A histidine on a β-strand lies at the heart of this site on S-adenosylmethionine decarboxylase proenzyme from a Calditrichota bacterium, where it meets all three helices of a 66-residue minibinder. All structures and outcomes described here are computed predictions, and none comes from an experiment.

Target sequence: MNSPLGRHMLLELYQCPDNILDSIPAIEKNLLDIVDKINATFVSKSFHHFSPHGVSGVVVIAESHITIHSWPEHNYAAIDVFTCDESIDYKLVEDLMVEKFKSKKHQAQTIKRGEV

Starting binder sequence: SIFEEYAEAALSMVELDKKLDENEITEEEFEELIRLIKLIYGPNDPLAIRLIADVKRIRANQKAQQ

Predicted structure:
């Protein structure tokens, strides 16, 4: 019966096109589209592009956040989805991330946080 | 709430990433960046380890050019 306070999905995306991974506009569009599709409530965002390549970013939703760190030079991105909303379909989020970032190989794990 | 704390930490991490990349980060802010990465992902998580290694490499390169 006891539900955790939140869930942490750690998603590793491999074999993604580097042009997507190195573009704040592309990453932002992908993440905001996913937020809309899962009916989460957008709060704020922040992204930074590293020279010569790579992006760090966060999208804050009312229920928690999504972070991304990309290594376009390795066609790899790490995404963390952390939310307390039990209505969030983590498999849908995983599938949408894979689709939007055009990943050909991925790995996901879910960690429970705040069990009391 | 703990989730608001994680969200604030993530926003701060990106802002400190920006300061690091622009060579405008202080030593206190760099230590805070390391702390935030460990807080968000866990100190022993492979992503945290990789991120910490990357930001340390960037910082070391900056100091070598001063």
């Amino acid at each position: 019966m006891n539900s955790p306070l939140g869930r942490h999905m750690l998603l590793e995306l491999y074999q993604c096109p580097d042009n997507i991974l190195d573009s704040i506009p592309a990453i932002e569009k992908n993440l905001l589209d996913i937020v809309d599709k899962i009916n989460a409530t957008f709060v704020s965002k922040s992204f930074h592009h590293f020279s010569p390549h790579g992006v760090s970013g966060v999208v804050v939703i009312a229920e928690s956040h999504i972070t991304i760190h990309s290594w376009p030079e390795h066609n790899y991105a790490a995404i963390d989805v952390f939310t307390c909303d039990e209505s969030i379909d983590y498999k849908l989020v995983e599938d949408l991330m894979v689709e939007k970032f055009k990943s050909k190989k991925h790995q996901a794990q879910t960690i429970k946080r705040g069990e009391v | 709430s703990i989730f608001e704390e994680y969200a604030e930490a993530a926003l701060s991490m990106v802002e400190l990433d920006k300061k690091l990349d622009e060579n405008e980060i202080t030593e206190e802010e760099f230590e805070e960046l390391i702390r935030l990465i460990k807080l968000i992902y866990g100190p022993n998580d492979p992503l945290a380890i990789r991120l910490i290694a990357d930001v340390k490499r960037i910082r070391a390169n900056q100091k070598a050019q001063q």

That histidine is target His69. Binder helix 1 runs across the target's strands from Phe82 past Val58 to the loop residue Phe50, helix 2 presents Tyr41 to His69, and helix 3 covers target Trp71. Each candidate is compared with the working design, the best so far.

Asp21Glu, in helix 1, sharply reduces predicted binding. The aspartate hydrogen-bonds to target His48 and rests against His48 and Phe50. Glutamate keeps the packing but bonds to the backbone of target Ser51 instead, suggesting that the extra methylene carries the carboxylate past its histidine partner.

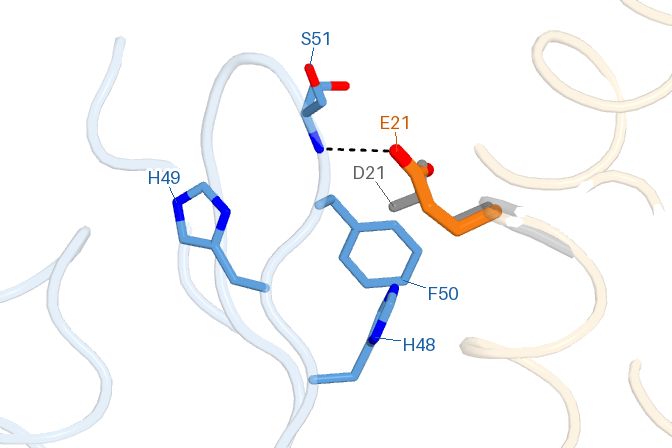
Asp21Glu is shown with target His48, Phe50 and Ser51, with the old side chain gray, the new one orange and target residues blue. In every panel, a dashed line is a polar contact in that particular model; some don't hold up in repeat predictions, and the text doesn't count them.

With Ala7Val + Ala10Asn, computed binding goes down steeply. These helix 1 alanines sit against target Val60 and Val58, respectively, and the mutant cannot be placed reliably. Larger side chains may hold the helix off the strand, although neither mutation is tested alone.

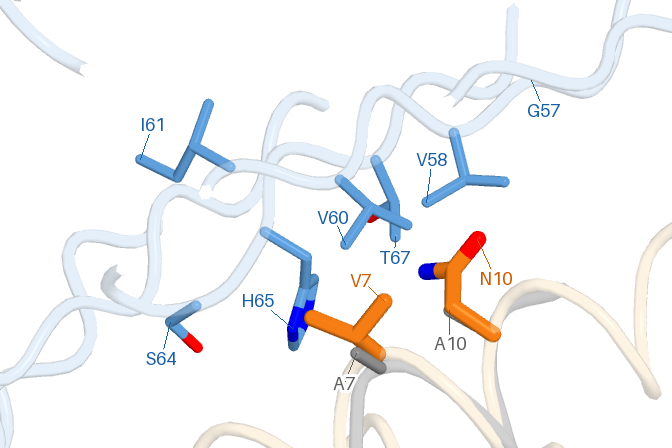
Ala7Val + Ala10Asn is laid onto the earlier design's pose, near target Val58, Val60 and His65.

Phe3Tyr + Asp21Phe is predicted to be severely damaging. Toward opposite ends of helix 1, Phe3 contacts target Ser64 and Asp21 bonds to target His48. Phenylalanine cannot supply that bond, a possible cause of the loss, but the candidate's binding geometry is uncertain.

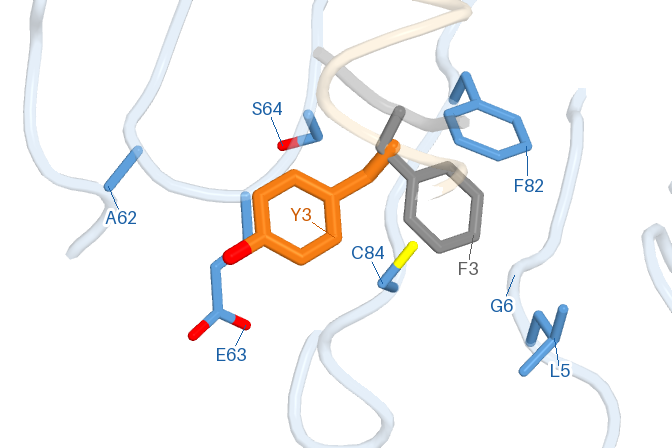
Phe3Tyr is shown with target Glu63, Ser64 and Phe82.

Ile40Thr + Arg50Tyr makes predicted affinity fall sharply. Ile40 in helix 2 only grazes target His8, Asp80 and Arg113, while Arg50 in helix 3 lies against target Trp71 and Tyr76. No dependable complex emerges, so the contacts leave the cause open.

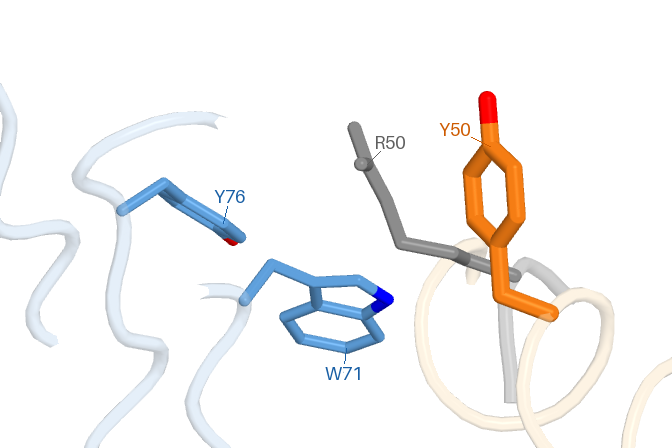
Arg50Tyr is shown beside target Trp71 and Tyr76.

With Phe3Met + Tyr6Phe, both in helix 1, predicted binding is improved. Met3 exchanges the contact with target Ser64 for packing against Glu63, Phe82, Thr83 and Cys84. Phe6 stays against target Phe82 and Arg113 but loses the tyrosine's hydrogen bond to Arg113. Flexible methionine may follow this strand and loop better than a rigid ring, though the credit cannot be divided. Both mutations enter the working design.

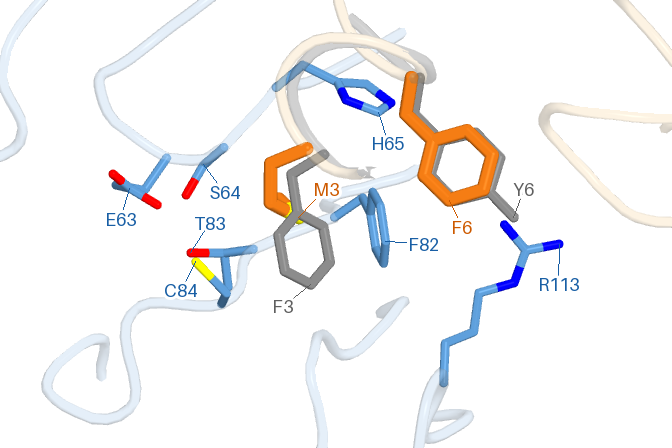
Phe3Met + Tyr6Phe is shown with target Glu63, Phe82, Thr83, Cys84 and Arg113.

Val14Glu + Asp21Leu greatly reduces predicted binding. Val14, midway along helix 1, nestles against target Ser46, Phe47, Gly57 and Val58. Glutamate would probably bury a charge there, and leucine cannot reproduce the bond from Asp21 to target His48. Both explanations are tentative because the mutant has no reliable placement.

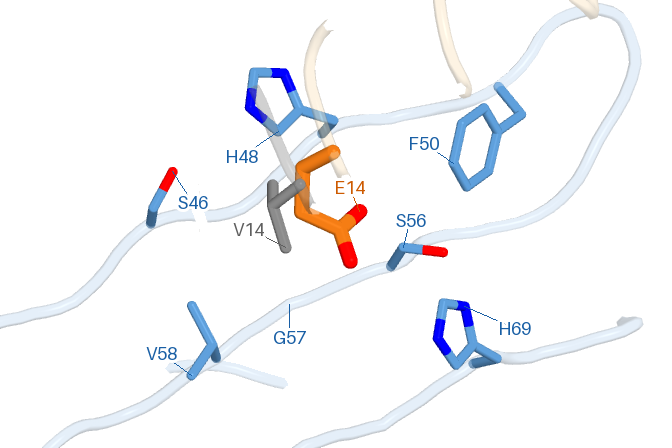
Val14Glu is shown with target Ser46, Gly57 and Val58.

For Leu47Lys + Leu51Ser, predicted affinity falls steeply. These helix 3 leucines both touch target Trp71, with Leu47 also reaching Ala78 and Leu51 reaching His69. The new contacts are uncertain, but polar replacements plausibly strip the tryptophan of its hydrophobic cover.

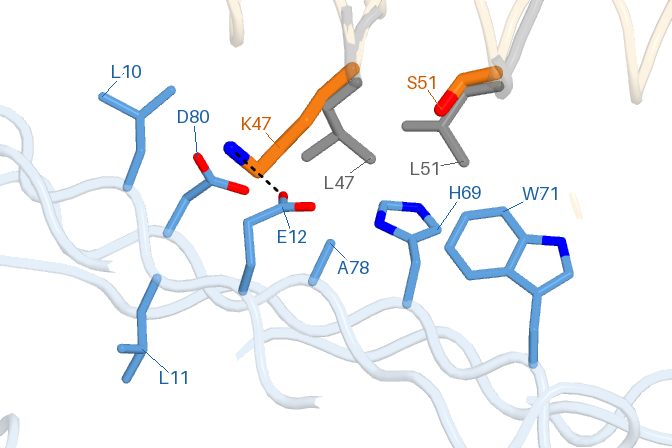
Leu47Lys + Leu51Ser is shown with target His69, Trp71 and Ala78.

Ile40Leu is predicted to be advantageous. Isoleucine only brushes target His8, His65, Asp80 and Arg113, whereas Leu40 makes a backbone hydrogen bond to Arg113. Moving the side-chain branch away from the backbone generally suits a helix and may let helix 2 settle more comfortably. Leu40 is carried forward.

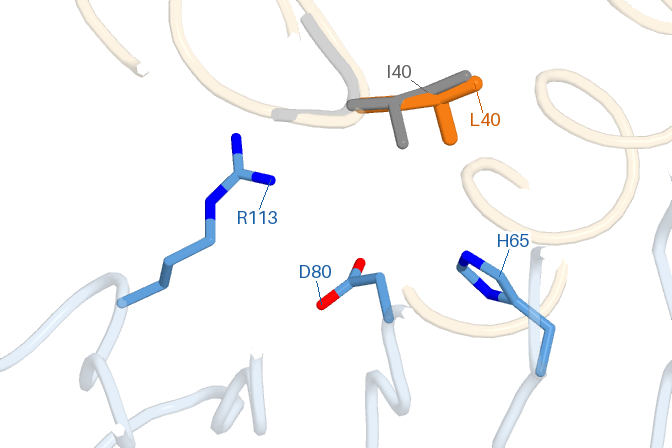
Ile40Leu is shown with target His65, Asp80 and Arg113.

With Phe6Val + Ala10Ser, computed binding goes down sharply. In the working design, Phe6 leans on target Phe82 and Ala10 on target Val58, while the mutant's position is unresolved. A hydroxyl may suit the valine surface poorly, and both replacements could weaken helix 1.

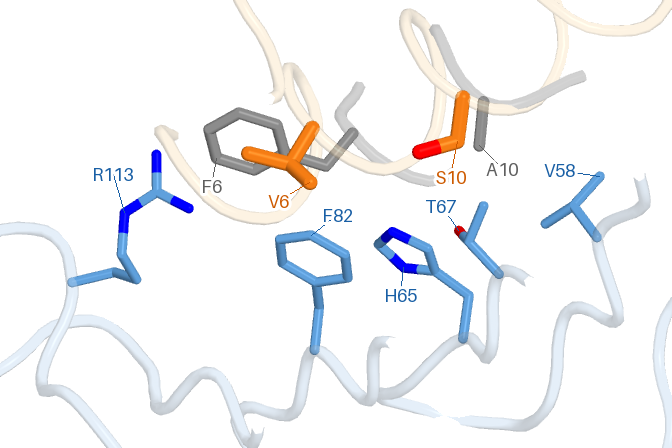
Phe6Val + Ala10Ser is shown with target Val58, Phe82 and Arg113.

For Phe6Leu + Asp17Leu, predicted affinity rises. Leu6 gives up target Phe82 and only skims His65 and Arg113. Leu17 loses the aspartate's hydrogen bond to target Ser56 but stays against Phe50, whose ring may prefer a nonpolar neighbour. Elsewhere, binder Ala7 gains contact with target His65, Asp21 loses a bond to the target Ser51 backbone, and Arg50 leaves target Tyr76. Neither mutation is isolated, and both are kept.

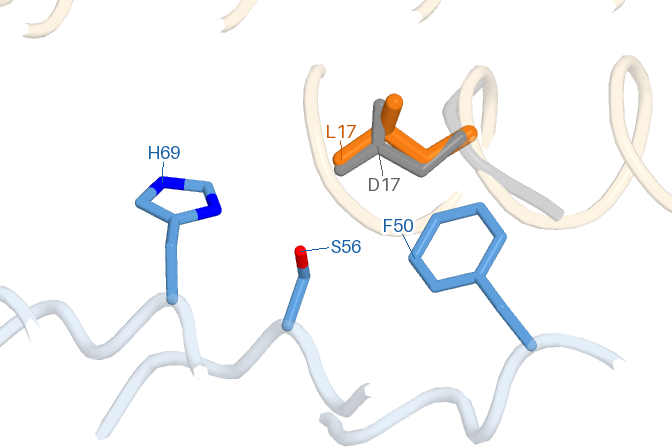
Asp17Leu is shown with target Phe50, Ser56 and His69.

Met3His + Leu6Glu leaves predicted binding essentially unchanged. The methionine's packing against target Phe82, Thr83 and Cys84 gives way to glancing histidine contacts with Glu63 and Cys84, while Glu6 forms a salt bridge with target Arg113. The gain may offset the loss. The working design retains Met3 and Leu6.

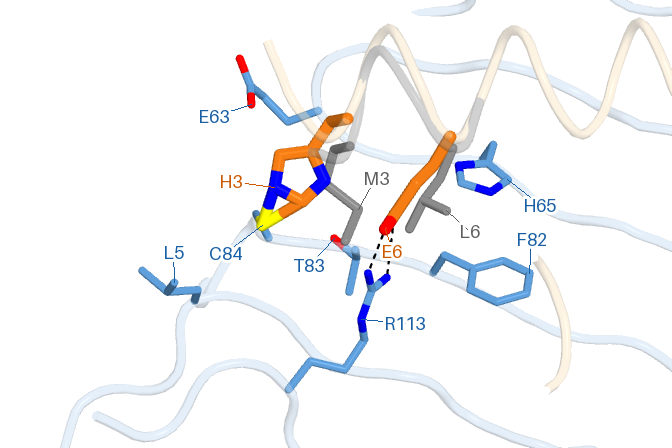
Met3His + Leu6Glu is shown with target Glu63, Phe82, Cys84 and Arg113.

Tyr41Asn + Arg50Asn is predicted to be highly damaging. Tyr41 hydrogen-bonds to target Thr67 and His69 and lies against His69, Asp80 and Phe82. Asparagine, apparently too short, only grazes His8 and Asp80. Asn50 scarcely reaches target Trp71, and binder Leu47 also loses that ring, so contacts thin out on two helices at once.

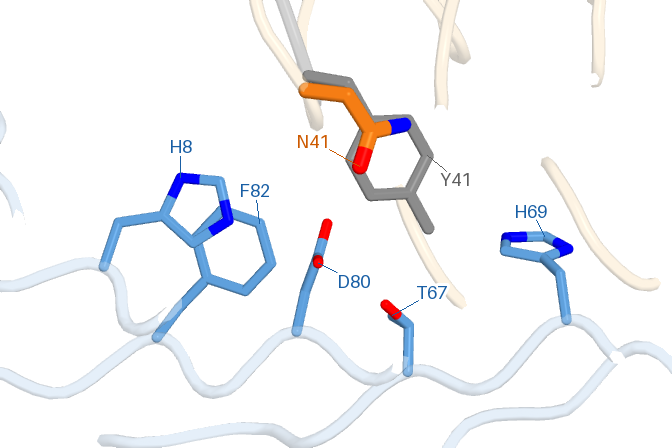
Tyr41Asn is shown with target Thr67, His69, Asp80 and Phe82.

With Leu40Tyr + Arg50Lys, predicted binding is greatly reduced. Leu40 by now makes only faint contacts with target His8, His65 and Phe82. Tyrosine bonds to His65 and presses against His65, Thr67 and Phe82, while Lys50 preserves the contact with target Trp71. However, binder Met13 and Tyr41 lose their packing against target His69, and Val14 loses target Val58. The bulky ring may gain its contacts by prying up the centre of the interface.

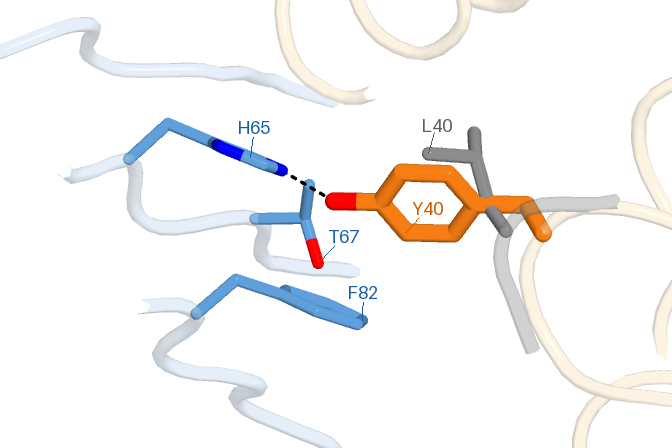
Leu40Tyr is shown with target His65, Thr67 and Phe82.

Val14Ser + Leu47Ala sends computed binding far down. Of the valine's target partners, serine retains just a light touch on Ser46 and Phe47, and alanine hardly reaches target Trp71 and Ala78, which the leucine covered. Binder Ala7 also leaves target Val60, and binder Asp45 approaches the like-charged target Asp80. The smaller side chains probably leave both patches underfilled.

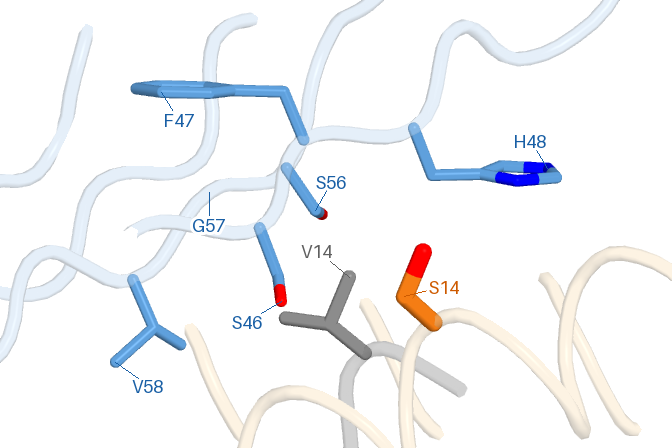
Val14Ser is shown with target Ser46, Phe47, Gly57 and Val58.

Leu17Phe is predicted to be tolerated, with no clear gain. The ring keeps the leucine's contact with target Phe50 and adds Ser56 and His69. There seems to be room for it, but the extra contact does not translate into a benefit, and Leu17 stays.

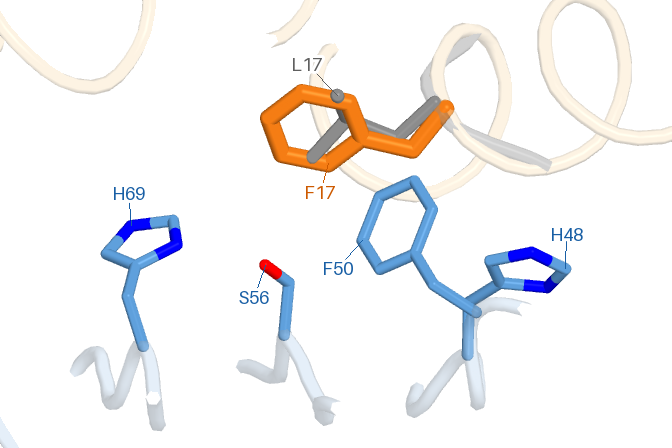
Leu17Phe is shown with target Phe50, Ser56 and His69.

With Leu6Gly + Leu17Phe, predicted binding is about unchanged. Phe17 again reaches target Phe50, Ser56 and His69, while Gly6 keeps a marginal contact with target His65 and none with Arg113. Since Leu17Phe alone is neutral, the Leu6 side chain appears to contribute little. Neither mutation is adopted.

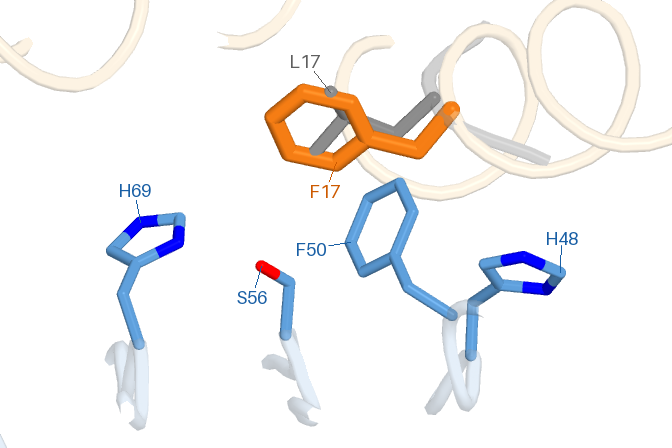
Leu17Phe is shown in this candidate with target His48, Phe50, Ser56 and His69.

Tyr41Leu makes predicted affinity fall sharply. Leucine loses the hydrogen bonds to target Thr67 and His69, and the ring's packing shrinks to a slight touch on Asp80. Binder Leu51 and Ile58 also lose target Trp71 and Phe50, respectively. This single mutation suggests that hydrophobicity alone is insufficient here, although it does not separate the role of the ring from that of the hydroxyl.

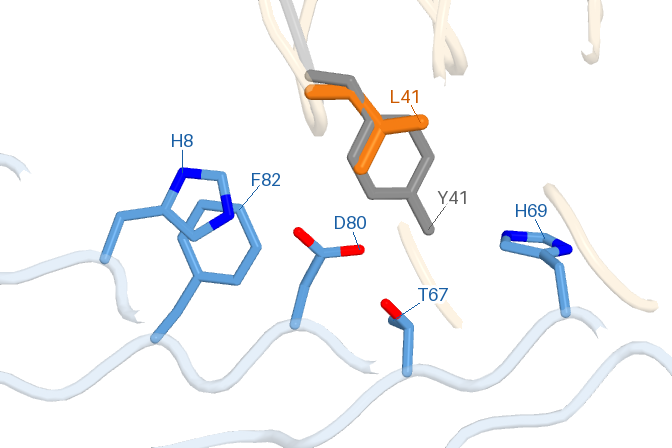
Tyr41Leu is shown with target Thr67, His69, Asp80 and Phe82.

The best design overall carries Phe3Met + Tyr6Leu + Asp17Leu + Ile40Leu. Its predicted binding is greatly improved over the start, and its interface is modelled with confidence.

Final binder sequence: SIMEELAEAALSMVELLKKLDENEITEEEFEELIRLIKLLYGPNDPLAIRLIADVKRIRANQKAQQ

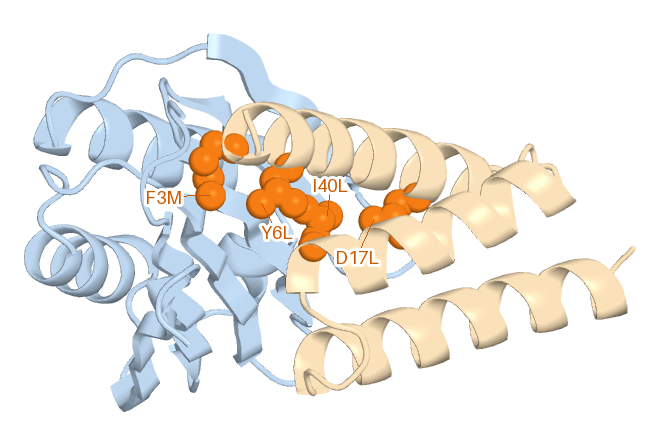
The whole final complex is shown with the target pale blue, the binder pale orange and the side chains that differ from the start as orange spheres.

Against this target, the predictions favor a largely nonpolar binder face with a few precisely placed polar groups. The clearest are Tyr41, reaching target Thr67 and His69, and Asp21, bonding to target His48, where even glutamate is a poor substitute. Paired mutations further support small alanines at binder positions 7 and 10 over target Val60 and Val58, valine at 14, and leucines at 47 and 51 around target Trp71. Binder Asp54 also bonds to that tryptophan but is untested.

The predictions also favor leucine at binder position 40 and, on evidence from paired changes, methionine at 3 beside target Phe82 and Cys84 and a hydrophobic residue at 17 against target Phe50, where leucine and phenylalanine serve equally. Position 6 appears comparatively permissive. The computed results argue against replacing Tyr41 or Asp21, enlarging the close-set alanines, making the hydrophobic contacts at 14, 47 and 51 smaller or more polar, and adding bulk at 40 at the expense of packing around target His69.